Reading an antibody interface with PTP delta

A lysine, followed on its loop by a threonine and a serine, puts a positive charge beside two hydroxyl groups at this site. The target is a fibronectin type-III domain of mouse receptor-type tyrosine-protein phosphatase delta, and the binder is an antibody Fv.

Target sequence: FAKNFHVKAVMKTSVLLSWEIPENYNSAMPFKILYDDGKMVEEVDGRATQKLIVNLKPEKSYSFVLTNRGNSAGGLQHRVTAKTAPD

Starting binder: VH: EVQLLESGGGLVQPGGSLRLSCAASGFTIDDYSISWVRQAPGKGLEWVSSISWYFGSTYYADSVKGRFTISRDNSKNTLYLQMNSLRAEDTAVYYCARADPDRDFTDFGFAVWGQGTTVTVSS VL: QAVLTQPASLSASPGASASLTCTLRSGINVGDYVIYWYQQKPGSPPQYLLRYLMDSFKQQGSGVPSRFSGSKDASANAGILLISGLQSEDEADYYCMIANRSGRVFGGGTKLTVL

Predicted complex (target, then binder):
Amino acid sequence: FAKNFHVKAVMKTSVLLSWEIPENYNSAMPFKILYDDGKMVEEVDGRATQKLIVNLKPEKSYSFVLTNRGNSAGGLQHRVTAKTAPD
Amino acid sequence: EVQLLESGGGLVQPGGSLRLSCAASGFTIDDYSISWVRQAPGKGLEWVSSISWYFGSTYYADSVKGRFTISRDNSKNTLYLQMNSLRAEDTAVYYCARADPDRDFTDFGFAVWGQGTTVTVSS
Amino acid sequence: QAVLTQPASLSASPGASASLTCTLRSGINVGDYVIYWYQQKPGSPPQYLLRYLMDSFKQQGSGVPSRFSGSKDASANAGILLISGLQSEDEADYYCMIANRSGRVFGGGTKLTVL
């Protein structure tokens, strides 16, 4: 599963998220990024190491959860928080 | 070698229907987000529709919503665009385009393009 | 009210530099978006050139010469495609694009002439 899930950059209406893919991880399985209290879901290619989340509100705190499909119930999840920059 | 080949273009009257195909080779079509992009004669590029790779979520430009349907057949490794209620302004070359995920970006850009198929809507 | 505005045409001499702009409309900020750039020669499909968010988050397309580079001008709210050492084969149409999860938007394109 992914490691080192973190906020790489914060802008006014977007957040750049980054992570690392371990050796021997099965990249055929996608990741999901959940935010806005789970209301928003971004599908992420299993080979990806970064995702830009756009269309956010300025000056708002968001919590982002990176999870894989096969392990979401009792498995691996990573959480980060970020506050978008002032408008 | 990674390739996309569009087909199914032709001449059609307004109000008619047409189905475009995009045959993929060198990769499995449900491993990438794949899109249709069109270009009217003498005009710029316009995104038409996309299908996401794993869940098959579909997205459409406002200009085609309710009239066009993107789909794929994984057994034939082929993307489709069903175009109904065609209008003169749908006249364009239609390109099939694939994202090229890497460590920095995964699903928004168009790194691999087909040669296009021409749709003409006229009386 | 176009989302992305590009000048319709630009001319430059061989060996010189061309700076192609892609201006975002009022209400959206160039700093928030990856700017994608495509080249299209007559009779051919577009080709991916590069994308740029910031210097630490950019990508050159496969086989694209290093004389093509991306940047941004925040004060103009614009993405920039710089082509240095212009060659006759750089004569083409150039499109910028921004994307989000629900759509993509192209600029109107710039026709670059190399004289």

All structures are modelled, and all binding effects are predicted from them rather than measured. Numbering is sequential along each chain. Binder residues are marked heavy or light, and unmarked ones are the target's. Each candidate modifies the reference, the best design so far, and its swaps carry forward only if it becomes the new reference.

Problem: Heavy Y54 touches P30, E43 and R69, heavy D104 hydrogen-bonds to Q50, and light N29 grazes K12. Would heavy Y54D + heavy D104N + light N29G improve on the reference?

Solution: No, a large setback is predicted, with no reliable pose. An aspartate near E43 may be repelled, but the swaps cannot be separated.

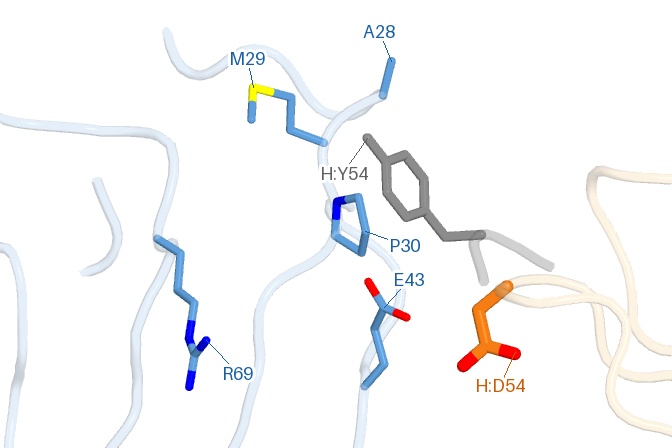
Heavy Y54D near P30, E43 and R69, with the old side chain gray, the new one orange and target residues blue. These views use one predicted model apiece and draw its polar contacts as dashes; a bond that most other predictions lack is treated as absent in the text.

Problem: Starting from those same contacts, would heavy Y54G + light N29D hurt the binder's grip?

Solution: No, the predicted grip improves greatly, and this becomes the reference. Light D29 forms a salt bridge with K12. Heavy G54 makes no lasting contact, but heavy F55 gains P30 while losing a backbone hydrogen bond to E43, and heavy F105 gains L52. Charge pairing, room freed by removing the ring, or both may help.

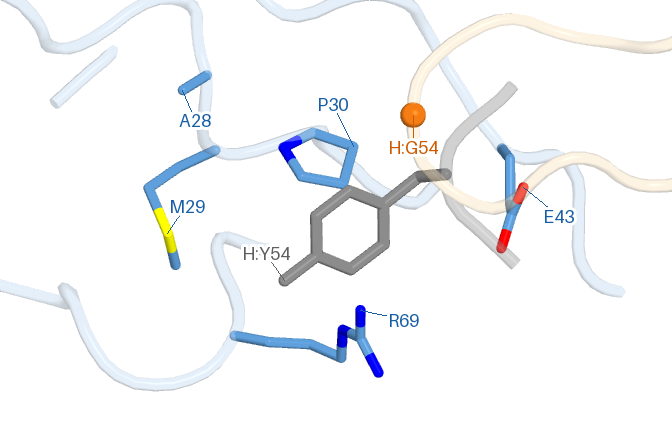
Heavy Y54G near P30, E43 and R69.

Problem: Heavy T106 rests against D45 and A48, while light D32 hydrogen-bonds to the backbone of K12, T13 and S14 and to both hydroxyls. Is heavy T106D + light D32E expected to improve, impair or maintain binding?

Solution: It is predicted to impair binding severely. No dependable pose emerges, though glutamate may be too long for the loop's hydrogen-bond network.

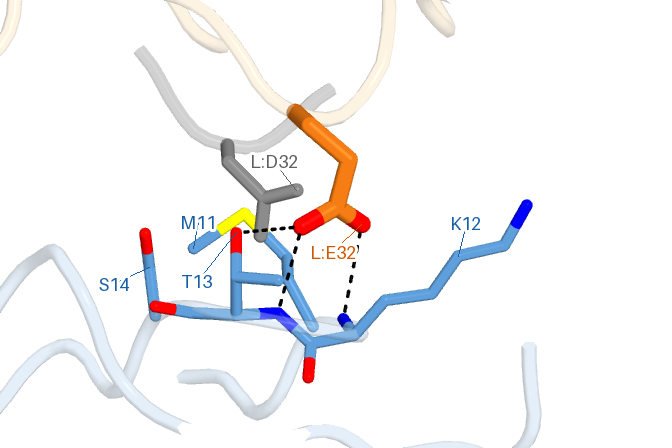
Light D32E beside M11, K12, T13 and S14.

Problem: Light R101 lies against E42. Would changing it along with those two positions, in heavy T106Y + light D32N + light R101W, mature affinity?

Solution: No, predicted affinity erodes sharply, and the binder's placement is uncertain. Two bulky rings may crowd the interface, and asparagine replaces a hydrogen-bond acceptor with a donor.

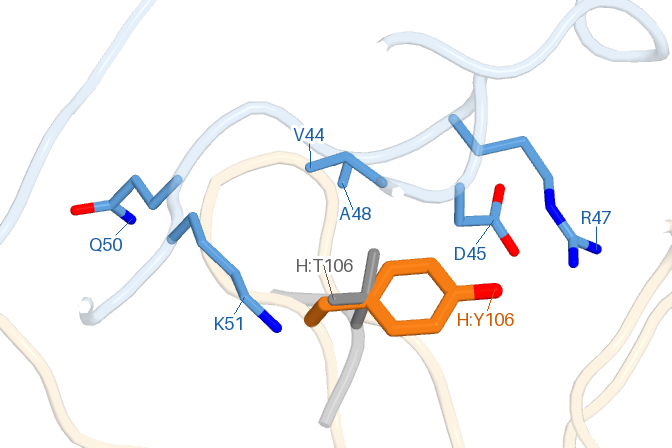
Heavy T106Y, overlaid on the reference pose, near D45, A48 and K51.

Problem: Heavy D107 forms a salt bridge with K51, as light D29 does with K12. Would heavy D107W + light D29Q be a step up?

Solution: No, it is a large computed setback, without a trustworthy pose. Depriving two lysines of their acidic partners is a plausible cause.

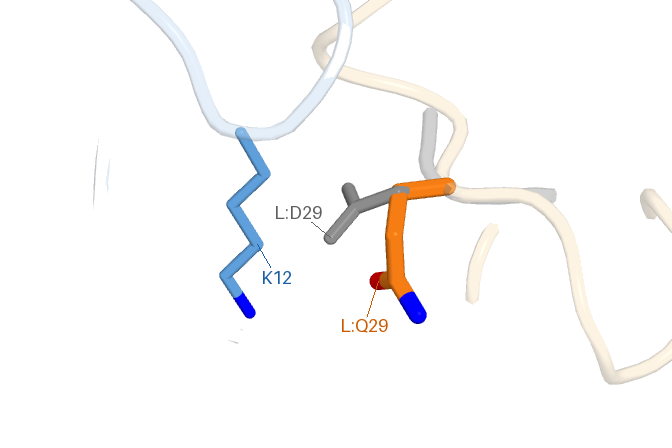
Light D29Q beside K12.

Problem: Heavy D107 pairs with K51, and light M54 nestles against A9 and M11. Would heavy D107E + light M54V hurt the grip?

Solution: Yes, predicted binding weakens greatly. Heavy E107 only brushes K51, light V54 loses steady contact, and heavy F105 leaves L52. Both swaps keep their chemical class, so reach and shape probably matter.

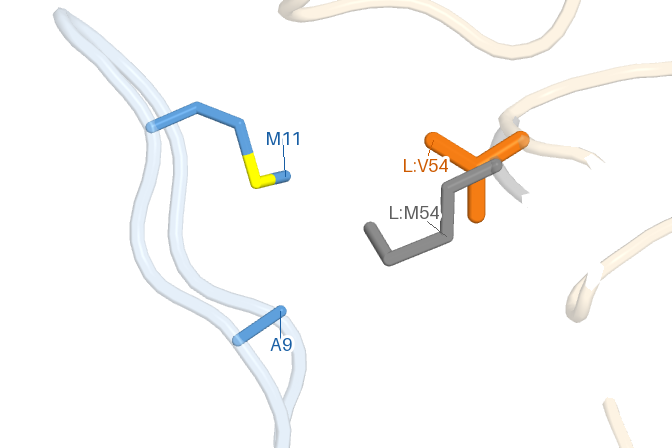
Light M54V near A9 and M11.

Problem: Heavy R103 makes a backbone hydrogen bond to T49, and light N100 skims V54 and N55. Does heavy R103L + light N100D improve, impair or maintain predicted binding?

Solution: It is expected to impair binding. Light D100 gains a hydrogen bond to N55, but heavy L103 disengages, heavy F105 loses L52 and heavy T106 loses A48. A shift in this heavy loop, CDR-H3, may outweigh the new bond.

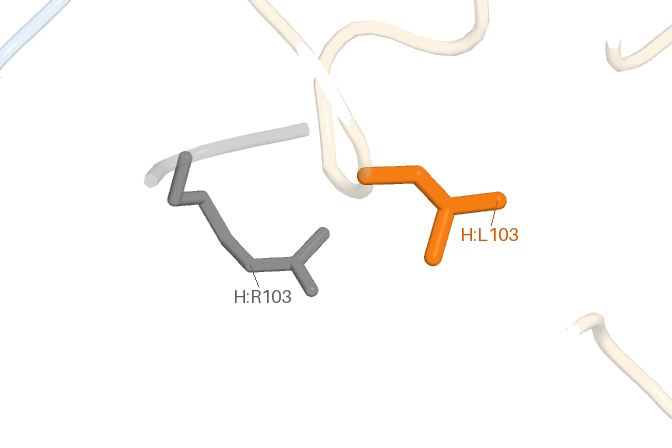
Heavy R103L, with the old binder overlaid on the new pose and no target residue close enough to draw.

Problem: Light D32 holds the K12 to S14 loop, and light M54 touches A9 and M11. Would light D32H + light M54V count as affinity-maturing?

Solution: No, computed affinity falls steeply, and no convincing pose is found. Histidine probably cannot reproduce the carboxylate's bonds, and valine may again fall short.

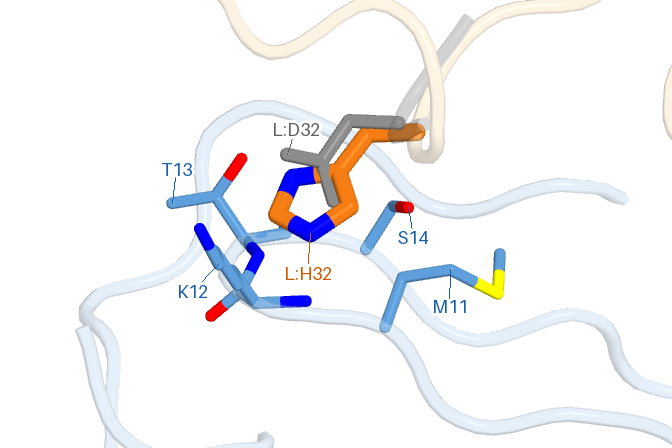
Light D32H, overlaid on the reference pose, beside K12, T13 and S14.

Problem: Heavy R103 bonds to T49, while light Y33 leans on V54 and hydrogen-bonds to N55. Would heavy R103L + light Y33H improve on the reference?

Solution: No, a large setback is expected. Neither new residue keeps steady contact, and CDR-H3 again loses its contacts with L52 and A48, which suggests that the shared leucine unsettles it.

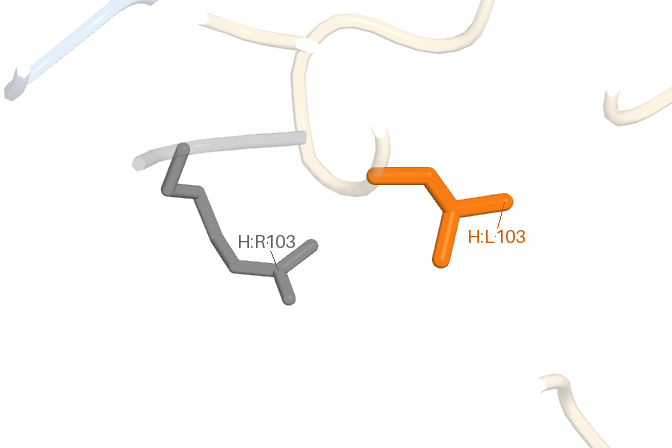
Heavy R103L, with the earlier binder laid onto this candidate's pose and no target residue within drawing range.

Problem: With light D32 on the K12 loop and light R101 against E42, would light D32S + light R101I hurt the grip?

Solution: Yes, modelled binding is far weaker, and the pose is unresolved. Serine lacks aspartate's reach and charge, and isoleucine offers E42 no polar partner, so either could contribute.

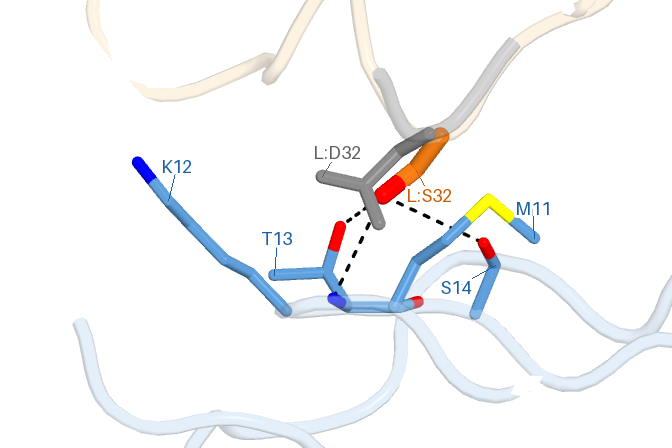
Light D32S beside K12, T13 and S14.

Problem: Heavy T106 touches D45 and A48, and heavy F108 has no lasting target contact. Is heavy T106D + heavy F108R expected to improve, impair or maintain binding?

Solution: It is predicted to improve binding, and becomes the reference. Heavy D106 meets V44, forms a salt bridge with K51 and bonds backbone to backbone with Q50. Heavy W53 gains G46, while light M54 loses M11. Since heavy R108 puts a like charge near K51, the aspartate seems the likelier contributor, though neither is tested alone.

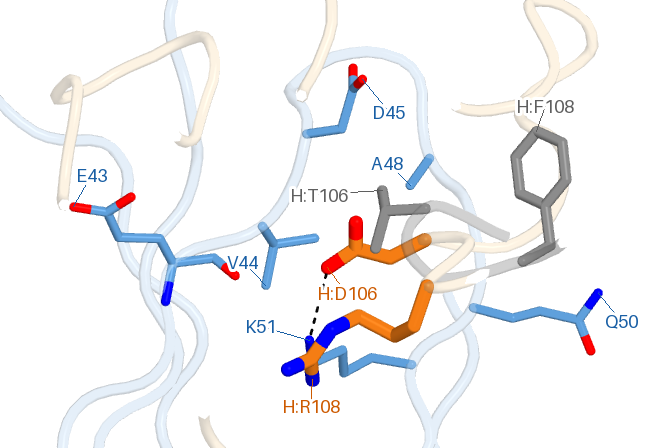
Heavy T106D + heavy F108R near V44, D45, Q50 and K51.

Problem: Heavy W53 touches A28, P30, D45 and G46, heavy F55 touches P30, E43 and R69, and light N100 grazes V54 and N55. Would heavy W53M + heavy F55W + light N100T mature affinity?

Solution: Yes, predicted affinity rises, making this the reference. Heavy M53 keeps only D45, heavy W55 spreads over M29, P30, K32 and E43, and light T100 stays marginal. Elsewhere, heavy Y32 gains R47, heavy D106 bonds to the D45 backbone, and light R101 gains N55. Relocating the large ring may improve the fit, but credit belongs to the set.

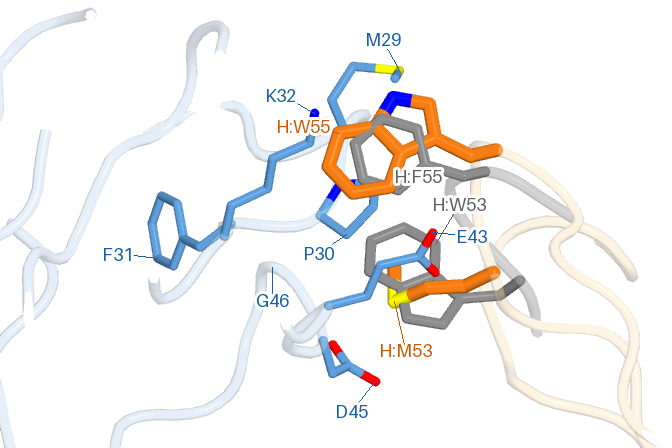
Heavy W53M + heavy F55W near M29, P30, K32, E43 and D45.

Problem: Heavy W55 covers that patch, while heavy A99 and light G103 make no stable contact. Would heavy W55F + heavy A99I + light G103T be an upgrade?

Solution: No, the predicted change is lateral, so the reference stays. Heavy F55 trades M29 for R69, and the other two remain disengaged. Among other shifts, heavy R108 pairs with E42 while light R101 loses Y35 and M40, so gains and losses may cancel.

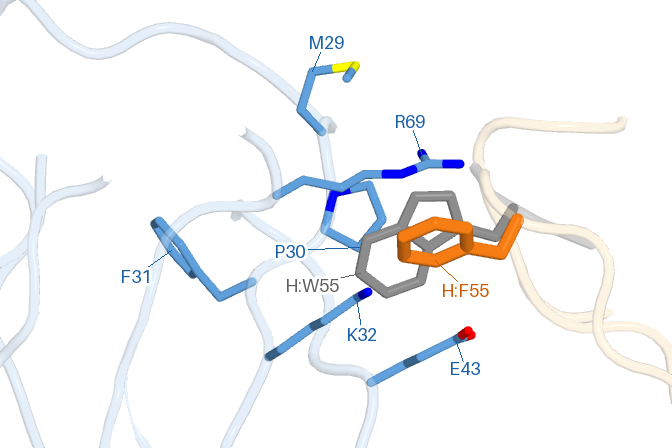
Heavy W55F near M29, P30, K32, E43 and R69.

Problem: Heavy D31 makes a backbone hydrogen bond to R47, and light R101 engages Y35, M40, E42 and N55. Would heavy D31R + light R101Y hurt the grip?

Solution: No, binding is expected to hold steady, and the reference stays. Heavy R31 keeps the backbone bond and adds A28, and heavy Y32 hydrogen-bonds to R47. These gains may offset the polar bonds lost by light Y101, which still lies against M40 and E42.

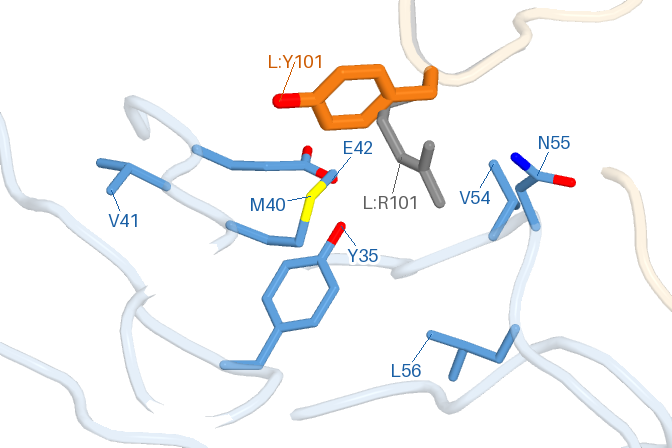
Light R101Y near Y35, M40, E42 and N55.

Problem: Heavy R103 now sits near the like-charged R47, and light D32 still holds its loop. Does heavy R103I + light D32I improve, impair or maintain modelled binding?

Solution: It is expected to impair binding badly, leaving no credible pose. Isoleucine's side chain cannot hydrogen-bond to the loop, which probably outweighs any relief from repulsion.

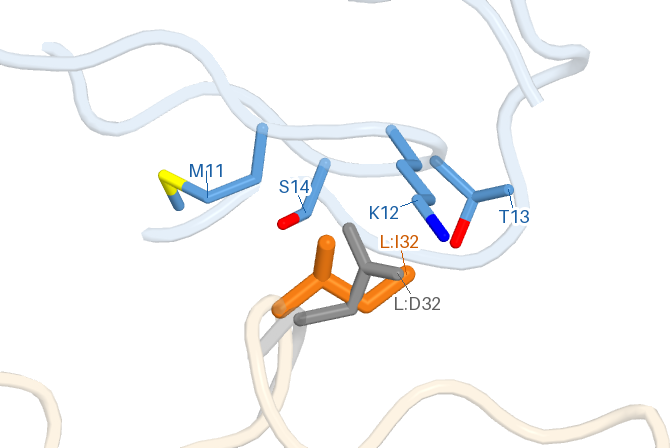
Light D32I, overlaid on the reference pose, beside K12, T13 and S14.

Problem: Heavy W55 covers M29, P30, K32 and E43, and light D32 bonds to K12, T13 and S14. Would heavy W55Y + light D32E be affinity-maturing?

Solution: No, predicted affinity drops sharply. Heavy Y55 loses M29. Light E32 keeps most loop bonds, but loses its packing and its own backbone bond with S14, and heavy F105 leaves K51 and L52. The longer acid may nudge the binder out of register.

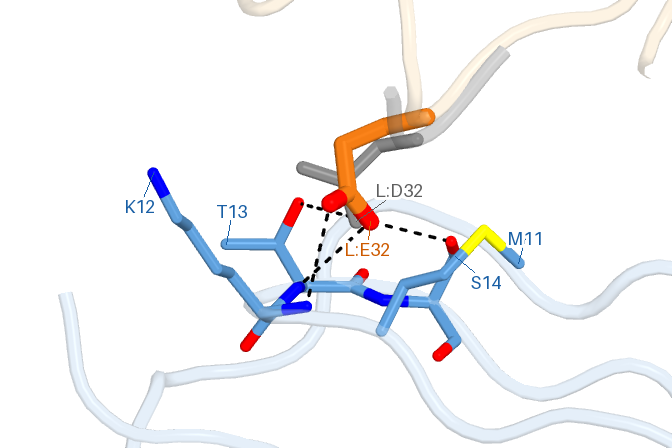
Light D32E beside M11, K12, T13 and S14.

The best design overall carries heavy W53M + heavy Y54G + heavy F55W + heavy T106D + heavy F108R + light N29D + light N100T. Its interface is modelled with confidence, and its predicted binding is far better than the start's.

Final binder: VH: EVQLLESGGGLVQPGGSLRLSCAASGFTIDDYSISWVRQAPGKGLEWVSSISMGWGSTYYADSVKGRFTISRDNSKNTLYLQMNSLRAEDTAVYYCARADPDRDFDDRGFAVWGQGTTVTVSS VL: QAVLTQPASLSASPGASASLTCTLRSGIDVGDYVIYWYQQKPGSPPQYLLRYLMDSFKQQGSGVPSRFSGSKDASANAGILLISGLQSEDEADYYCMIATRSGRVFGGGTKLTVL

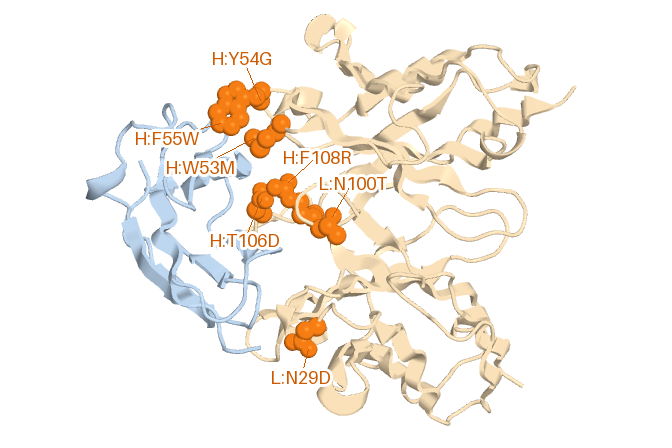
The final complex, with the target pale blue, the binder pale orange and side chains that differ from the start as orange spheres.

The predictions favor short acids in three places: light D32 on the K12 to S14 loop, light D29 beside K12, and heavy D106 beside K51. They favor aromatic packing from heavy F105 on L52, light Y33 on V54 and light F57 on L16, and a tryptophan or phenylalanine at heavy 55 over P30 and E43, next to a glycine at heavy 54. Light 101 appears to accept arginine or tyrosine against M40 and E42.

Above all, they argue against replacing light D32, since every candidate that does so fares far worse, even with glutamate. Also disfavored are an acid at heavy 54, aliphatic residues at heavy 103, larger replacements for heavy D107 and valine at light 54. Because every swap comes with others, each preference remains an inference.